Target, small ribosomal subunit protein bS20 from a Planctomycetota bacterium: MANSLQAKKRIRQNEKSRLRNKGAKSEIKTLTKKFHSMVESQDKAGAESAFQELSSCLDKAAKNNLYHRNNIARQKSTIAGLLAGLNG

Starting nanobody, numbered sequentially rather than by an antibody scheme: QVQLQESGGGLVQAGGSLRLSCAASGNISSIISMGWYRQAPGKERELVAGIFSLGIIDYADSVKGRFTISRDNAKNTVYLQMNSLKPEDTAVYYCAVADDLLLYFPEYVDYWGQGTQVTVSS

This is the structural model for those sequences.
């Protein structure tokens, strides 16, 4: 009765999305900690490298429509400001 | 486990002020960022104000100059001073705790408060 191919497909798609979101959260968390560590230690090259990785990760997350795009733009602006302050 | 206790919401006339408080208790050593979200009827939750690591503070454009977020680290309490309130500020306000910049992402918020209603009458 409820064992349709549509139900099985939805279960697989939901699981795949859940795993992807879990991986994205973990990656953002790791890169955020790395970026802040580089800023605190005044490591300009490391902070710039971590910024590029984090920005790429945030852009990928935005494509999945899982985040409010305004919040991602604000976060990227905040990170850019920290990096600019380090260079100045 | 972290518990969040919100207070300070209510009904206020336009132009008035309210101060929201959110006290965190439990395993508070893991708390890196705290802030306030709000959700108006028919709208999505939006980050109103947040305090992050390194003393970084960010506000939504709609509240800049009117709202001030502050934190008492000794009490693990975050405050939102809301001045010059407008009917558009009417919403349920939620305290949120997250792992630093993850505060920008509601699906990655680790802990939510129960919400406190703020109603601004014209």
């Amino acid at each position: 009765m409820a064992n349709s191919l549509q139900a099985k497909k939805r279960i697989r798609q939901n699981e795949k999305s859940r795993l992807r979101n879990k991986g994205a959260k973990s990656e953002i968390k790791t890169l955020t900690k790395k970026f802040h560590s580089m800023v605190e230690s005044q490591d300009k090259a490391g902070a710039e490298s971590a910024f590029q990785e984090l920005s790429s990760c945030l852009d990928k997350a935005a494509k999945n429509n899982l985040y409010h795009r305004n919040n991602i733009a604000r976060q990227k602006s905040t990170i850019a400001g920290l990096l600019a302050g380090l260079n100045g | 486990q972290v518990q969040l206790q919100e207070s300070g919401g209510g009904l206020v006339q336009a132009g008035g002020s309210l101060r929201l408080s959110c006290a965190a208790s439990g395993n508070i050593s893991s708390i890196i960022s705290m802030g306030w979200y709000r959700q108006a009827p028919g709208k999505e939750r939006e980050l109103v104000a947040g305090i992050f690591s390194l003393g970084i503070i960010d506000y939504a454009d709609s509240v800049k100059g009117r709202f001030t977020i502050s934190r008492d680290n000794a009490k693990n309490t975050v405050y939102l001073q809301m001045n010059s309130l407008k009917p558009e500020d009417t919403a349920v306000y939620y305290c949120a705790v997250a792992d630093d910049l993850l505060l920008y992402f509601p699906e990655y918020v680790d802990y939510w408060g129960q919400g406190t209603q703020v109603t601004v009458s014209s």

The site was a largely helical surface. The nanobody's CDR3 lay across the target's Lys25, Lys29, Tyr67, Gln75 and Ile79, while CDR2 reached His36, Glu40, Arg74 and Leu82. All structures and outcomes here are predictions, with no affinity measurements behind them. Each round mutated the reference, meaning the best design so far.

M34V/L54R scored far above the starting design and became the reference. In CDR2, Leu54 had rested on the target's His36 and Glu40, whereas Arg54 lay against Leu82. The pose shifted, bringing binder Ile32 onto His36, Phe52 onto Thr78 and Ile56 onto Gly81. Position 34 in CDR1 made no steady contact either way, but neither mutation can be credited alone.

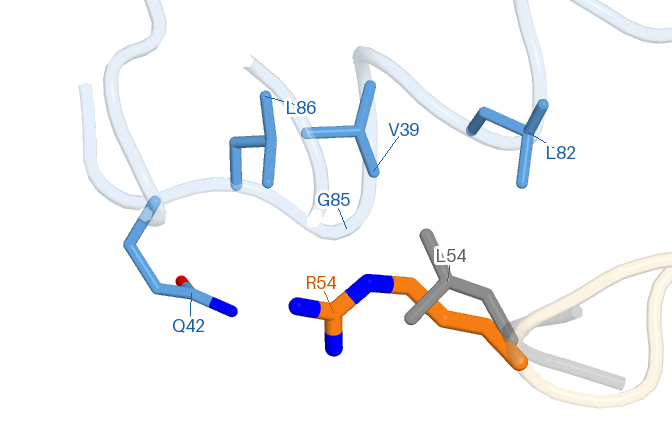
L54R near target Val39, Leu82 and Leu86, with the old binder overlaid on the new pose, the old side chain gray, the new one orange and target residues blue. Throughout, dashed lines are the polar contacts of just the one model drawn; some don't hold up in repeat predictions, and the text doesn't count them.

Y59F/E107Q came in far below the reference. Position 59 only grazed the target's Arg74 with either ring. In CDR3, Glu107 had leaned on Lys25 and hydrogen-bonded to Tyr67, but Gln107 held neither, and the pose moved. Removing an acid beside a lysine plausibly hurt.

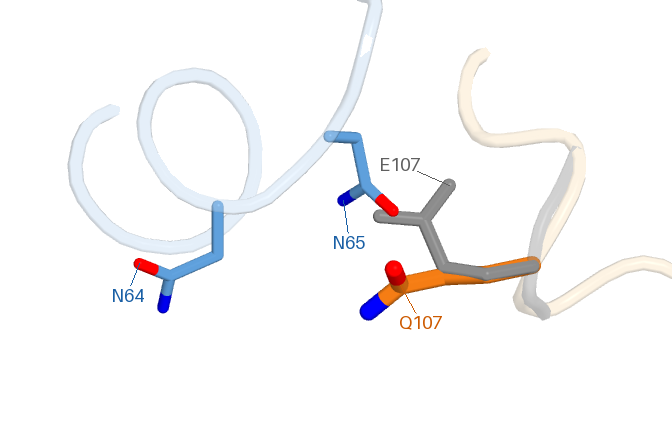
E107Q near target Asn64 and Asn65, with the old binder overlaid on the new pose.

D58N/L102T also scored far below. Asp58 in CDR2 had formed a salt bridge with the target's Arg74; in a shifted pose, neutral Asn58 hydrogen-bonded to the Thr78 backbone instead. In CDR3, Leu102 had covered Lys29, Thr32 and Lys33, a patch the shorter threonine hardly reached.

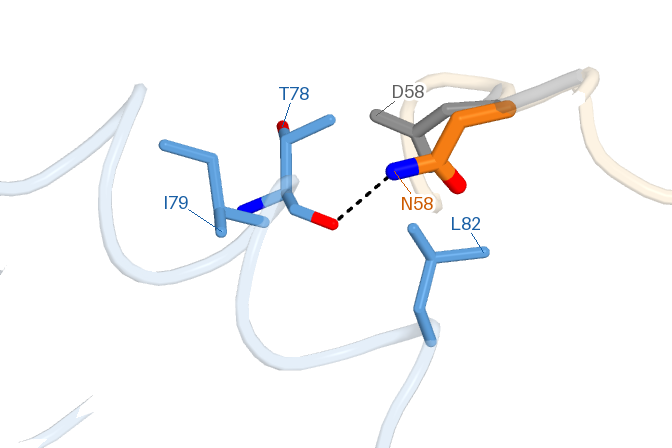
D58N beside target Thr78, Ile79 and Leu82, with the old binder overlaid on the new pose.

F105W landed below the reference. Both CDR3 rings sat against the target's Ile28, Leu58, Tyr67 and Gln75, so the contacts do not explain the drop. The larger indole may have fitted less comfortably.

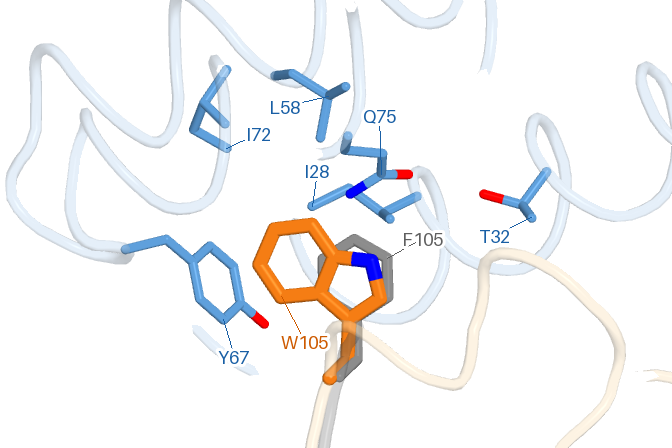
F105W among target Ile28, Leu58, Tyr67 and Gln75.

With D99S/L101V, the design scored below the reference. Ser99 gave up the salt bridge from Asp99 to the target's Lys33. Leu101 had reached Phe35, Thr78, Ile79 and Leu82, a mostly hydrophobic patch where the smaller valine kept only Ile79. Either CDR3 loss could have mattered.

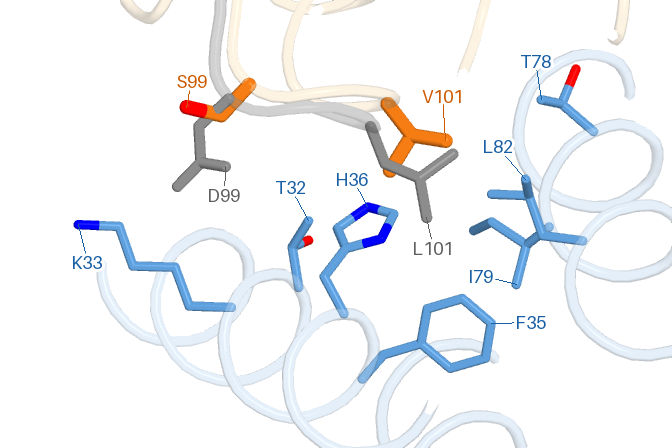
L101V and D99S near target Lys33, Phe35, Ile79 and Leu82.

R54Y/L101I/Y108F fell far below. Tyr54 added contact with the target's Val39 and Gly85, but Ile101 touched just Thr32 and Ile79. Phe108 stayed on Lys25 and Lys29, without the hydroxyl to keep Tyr108's hydrogen bonds to the backbone of Lys25 and Ser26.

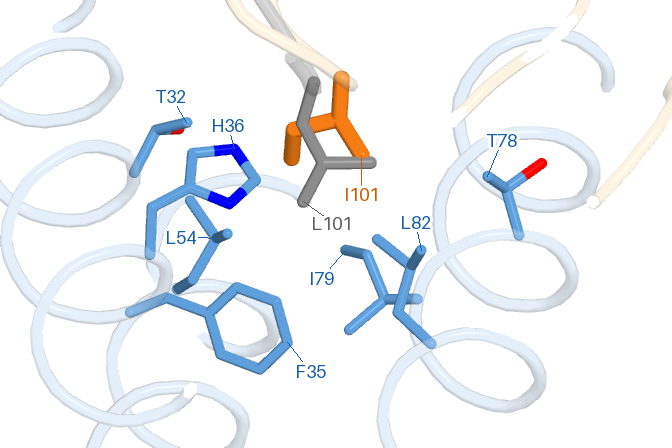
L101I near target Thr32, Phe35, Ile79 and Leu82.

L101I on its own scored far below the reference too. Isoleucine again touched the target's Thr32 and Ile79 while losing Phe35, Thr78 and Leu82, and binder Phe105 came off target Leu58. With these neighbours, a side chain branching closer to the backbone apparently could not reproduce leucine's fit.

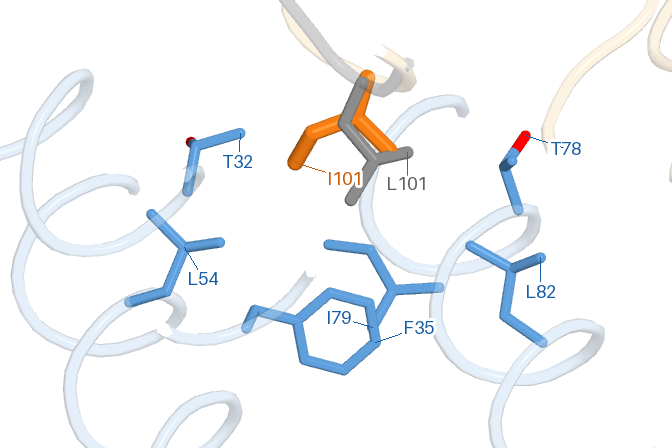
L101I with target Thr32, Phe35, Thr78, Ile79 and Leu82.

F52M placed below the reference. Phe52 in CDR2 had pressed against the target's Thr78, which methionine only brushed, and binder Ile56 slipped off Gly81. The flexible chain probably supported this edge less well.

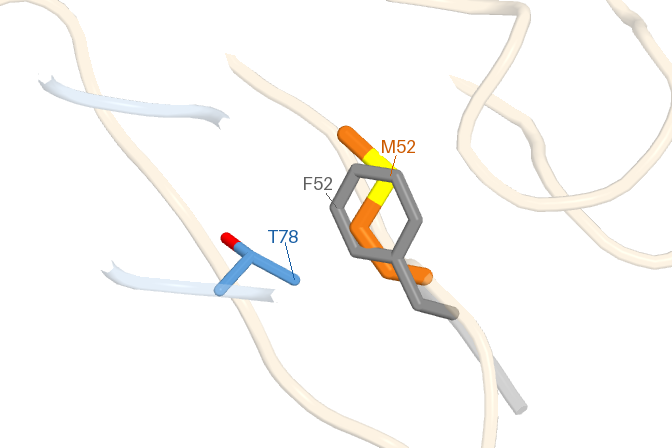
F52M beside target Thr78.

F52M/S53R/Y59I scored far below. Ser53 had only skimmed the target's Leu82, whereas Arg53 hydrogen-bonded to His36 and formed a salt bridge with Glu40. Ile59 remained marginal, Met52 had no steady contact, and binder Ile56 left Thr78 and Gly81. The new polar contacts seemingly did not offset the lost packing.

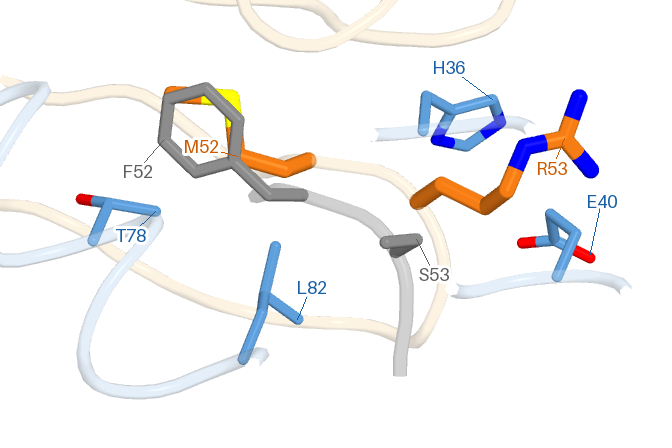
S53R and F52M near target His36, Glu40 and Thr78.

D100N scored above the reference and replaced it. Asp100 in CDR3 had hydrogen-bonded to the target's His36. Asn100 simply rested against that ring, while neighbouring Leu101 gained a backbone hydrogen bond to it and contact with both His36 and Thr32. The neutral amide may have let the loop settle better.

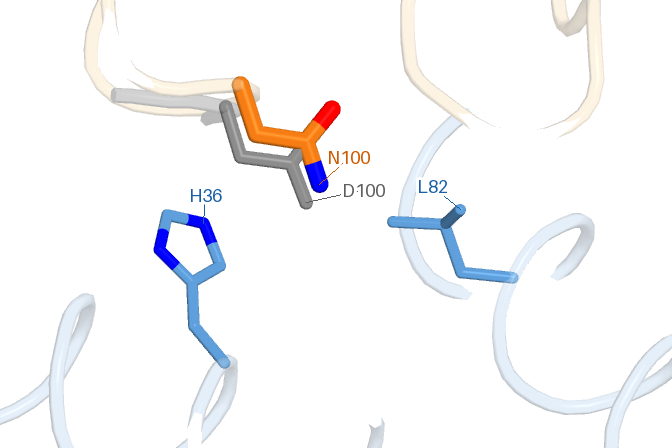
D100N near target His36 and Leu82.

S53F/D58N/L102K ended far below the new reference. Phe53 spread over the target's His36, Val39, Glu40 and Leu82, but binder Leu101 lost His36 and Leu82. Asn58 reduced the Arg74 salt bridge to a hydrogen bond. Lys102 lost Thr32 and put a positive charge against Lys29, probably a poor match.

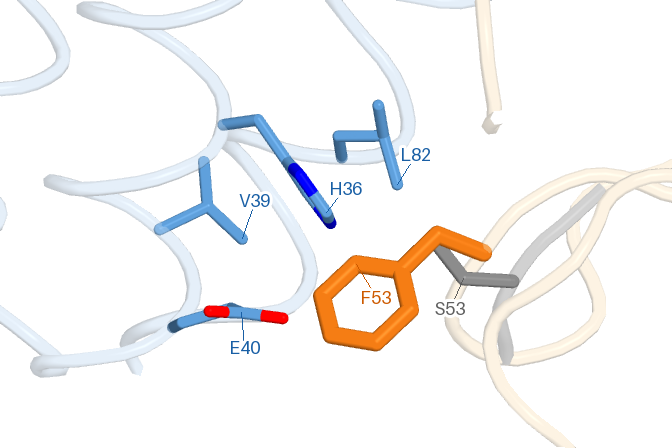
S53F against target His36, Val39, Glu40 and Leu82.

D58W/D99L/N100L scored far below, and no reliable pose emerged, so its contacts could not be read. It removed the acids that had paired with the target's Arg74 and Lys33, along with the amide on His36. Three hydrophobic replacements likely suited these polar partners badly.

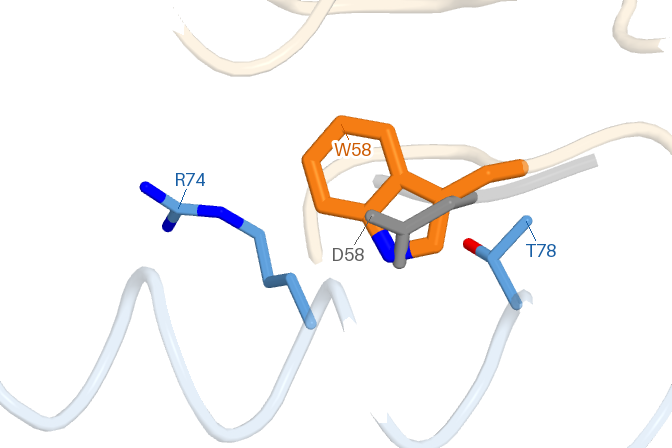
D58W with target Arg74 and Thr78.

L102D/Y108E finished far below the reference. Glu108 paired with the target's Lys29 and hydrogen-bonded to Tyr67, but gave up the tyrosine's hold on Lys25. Asp102 scarcely met Lys29 and lost Thr32, while binder Leu101 left Phe35 and Leu82. Opposite charge appeared to be no substitute for packing here.

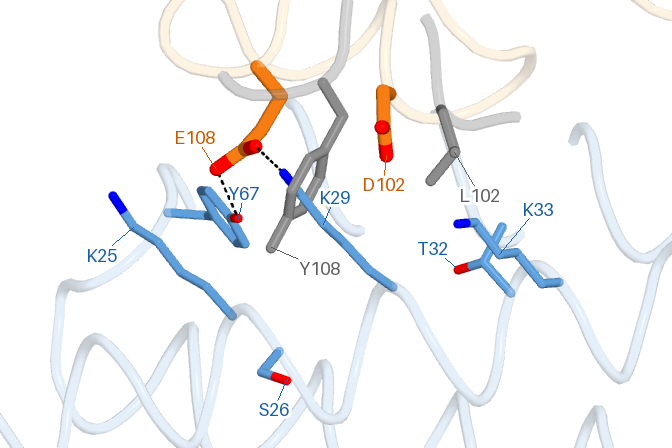
Y108E and L102D near target Lys25, Lys29, Thr32 and Tyr67.

D99T/N100Q/L102S scored below. Thr99 lost the salt bridge to the target's Lys33, and the longer Gln100 moved from His36 to Lys29 and Lys33. Ser102 traded leucine's packing for a hydrogen bond to Gln75. The backbone hydrogen bond from binder Leu101 to His36 also disappeared.

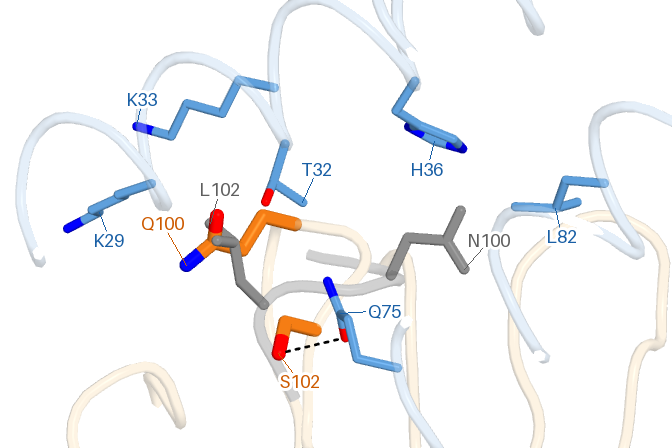
L102S and N100Q near target Lys29, Lys33, His36 and Gln75.

N100D/F105Y came out below the reference. Tyr105 hydrogen-bonded to the target's Gln75 but lost hydrophobic Leu58. Restoring Asp100 again tied that residue to His36 at the expense of Leu101's contacts there. That reversal could explain the drop, leaving the hydroxyl's effect uncertain.

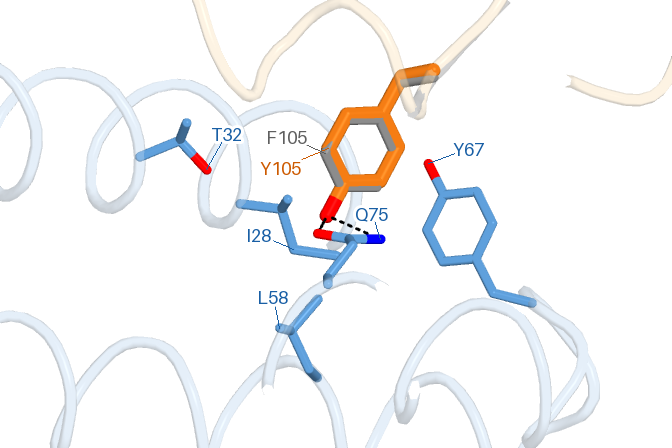
F105Y among target Ile28, Leu58, Tyr67 and Gln75.

N100D/E107D scored far below. The same reversal again took binder Leu101 off the target's His36. Asp107 kept the Lys25 salt bridge but lost the packing on Lys25 and the hydrogen bond to Tyr67, suggesting that glutamate's length mattered as well as its charge.

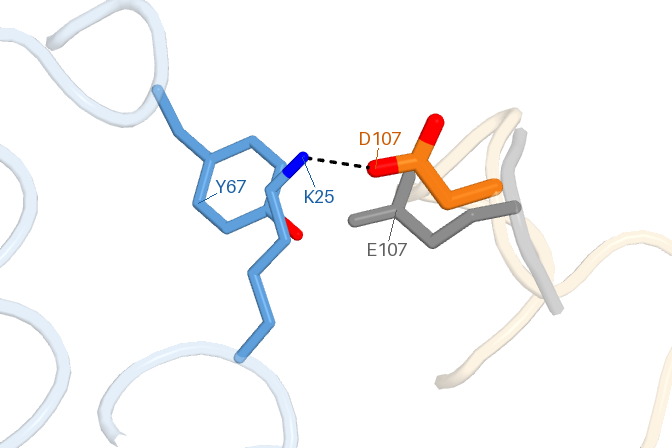
E107D beside target Lys25 and Tyr67.

F52I/L101I/Y104L scored above the reference and was kept. Ile52 stayed on the target's Thr78. Ile101 left Phe35, Thr78, Ile79 and Leu82, keeping Thr32 and His36 and adding a backbone hydrogen bond to Gln75. In CDR3, Leu104 lay on Asn71, Arg74 and Gln75, without Tyr104's hydrogen bonds to Arg74 and Thr78. Binder Ile32 and Ser53 engaged His36 as Asn100 left it. Since L101I alone had hurt an earlier reference, its effect probably depended on its neighbours, and no single mutation can take the credit.

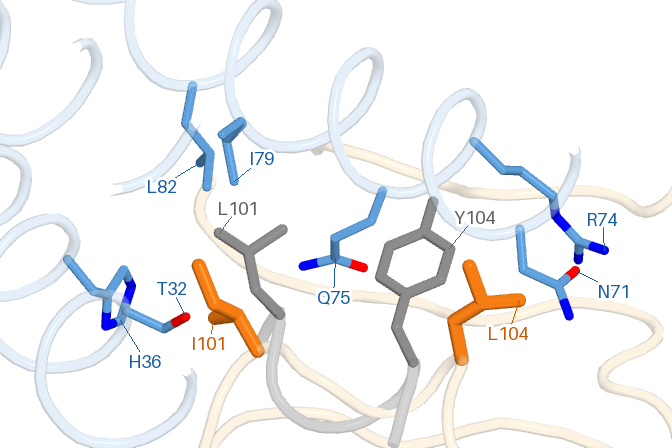
L101I and Y104L near target Thr32, His36, Asn71, Arg74 and Gln75.

That design was the best overall, carrying M34V/F52I/L54R/D100N/L101I/Y104L. It scored far above the start, with a confidently predicted interface in which Arg54 also formed a salt bridge with the target's Glu40.

Final nanobody: QVQLQESGGGLVQAGGSLRLSCAASGNISSIISVGWYRQAPGKERELVAGIISRGIIDYADSVKGRFTISRDNAKNTVYLQMNSLKPEDTAVYYCAVADNILLLFPEYVDYWGQGTQVTVSS

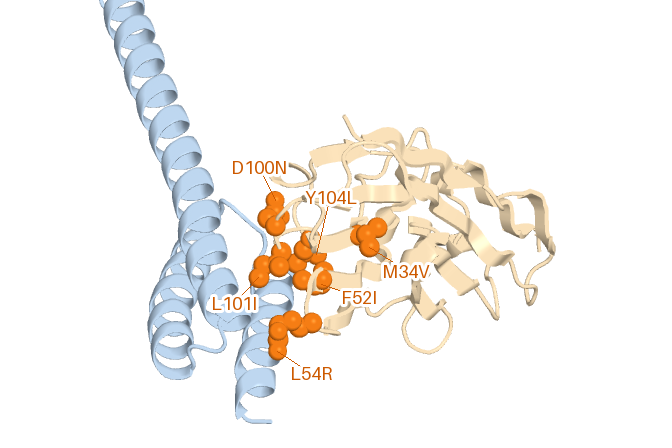
The final complex, with the target pale blue, the binder pale orange and side chains that differ from the start as orange spheres.

For this target, the predictions favored a hydrophobic CDR3 centre flanked by well-placed charges. On the binder, that meant Leu102 over target Ile28, Lys29 and Thr32, Phe105 by Tyr67 and Gln75, and Tyr108 along Lys25 and Lys29. Asp58 paired with Arg74, and Glu107 reached both Lys25 and Tyr67. CDR2 supplied Arg54 between Glu40 and Leu82, with Ile56 and either phenylalanine or isoleucine at 52 covering Thr78. Asparagine was preferred to aspartate at 100. Position 101 suited leucine, with isoleucine succeeding only alongside Asn100, Ile52 and Leu104.

The predictions disfavored methionine at 52 and tryptophan at 105. Designs also scored lower whenever they lost the acid at 58 or 99, altered Glu107 or Tyr108, enlarged Ser53 or made 102 polar, although those mutations always came with others. A new salt bridge or hydrogen bond did not rescue them.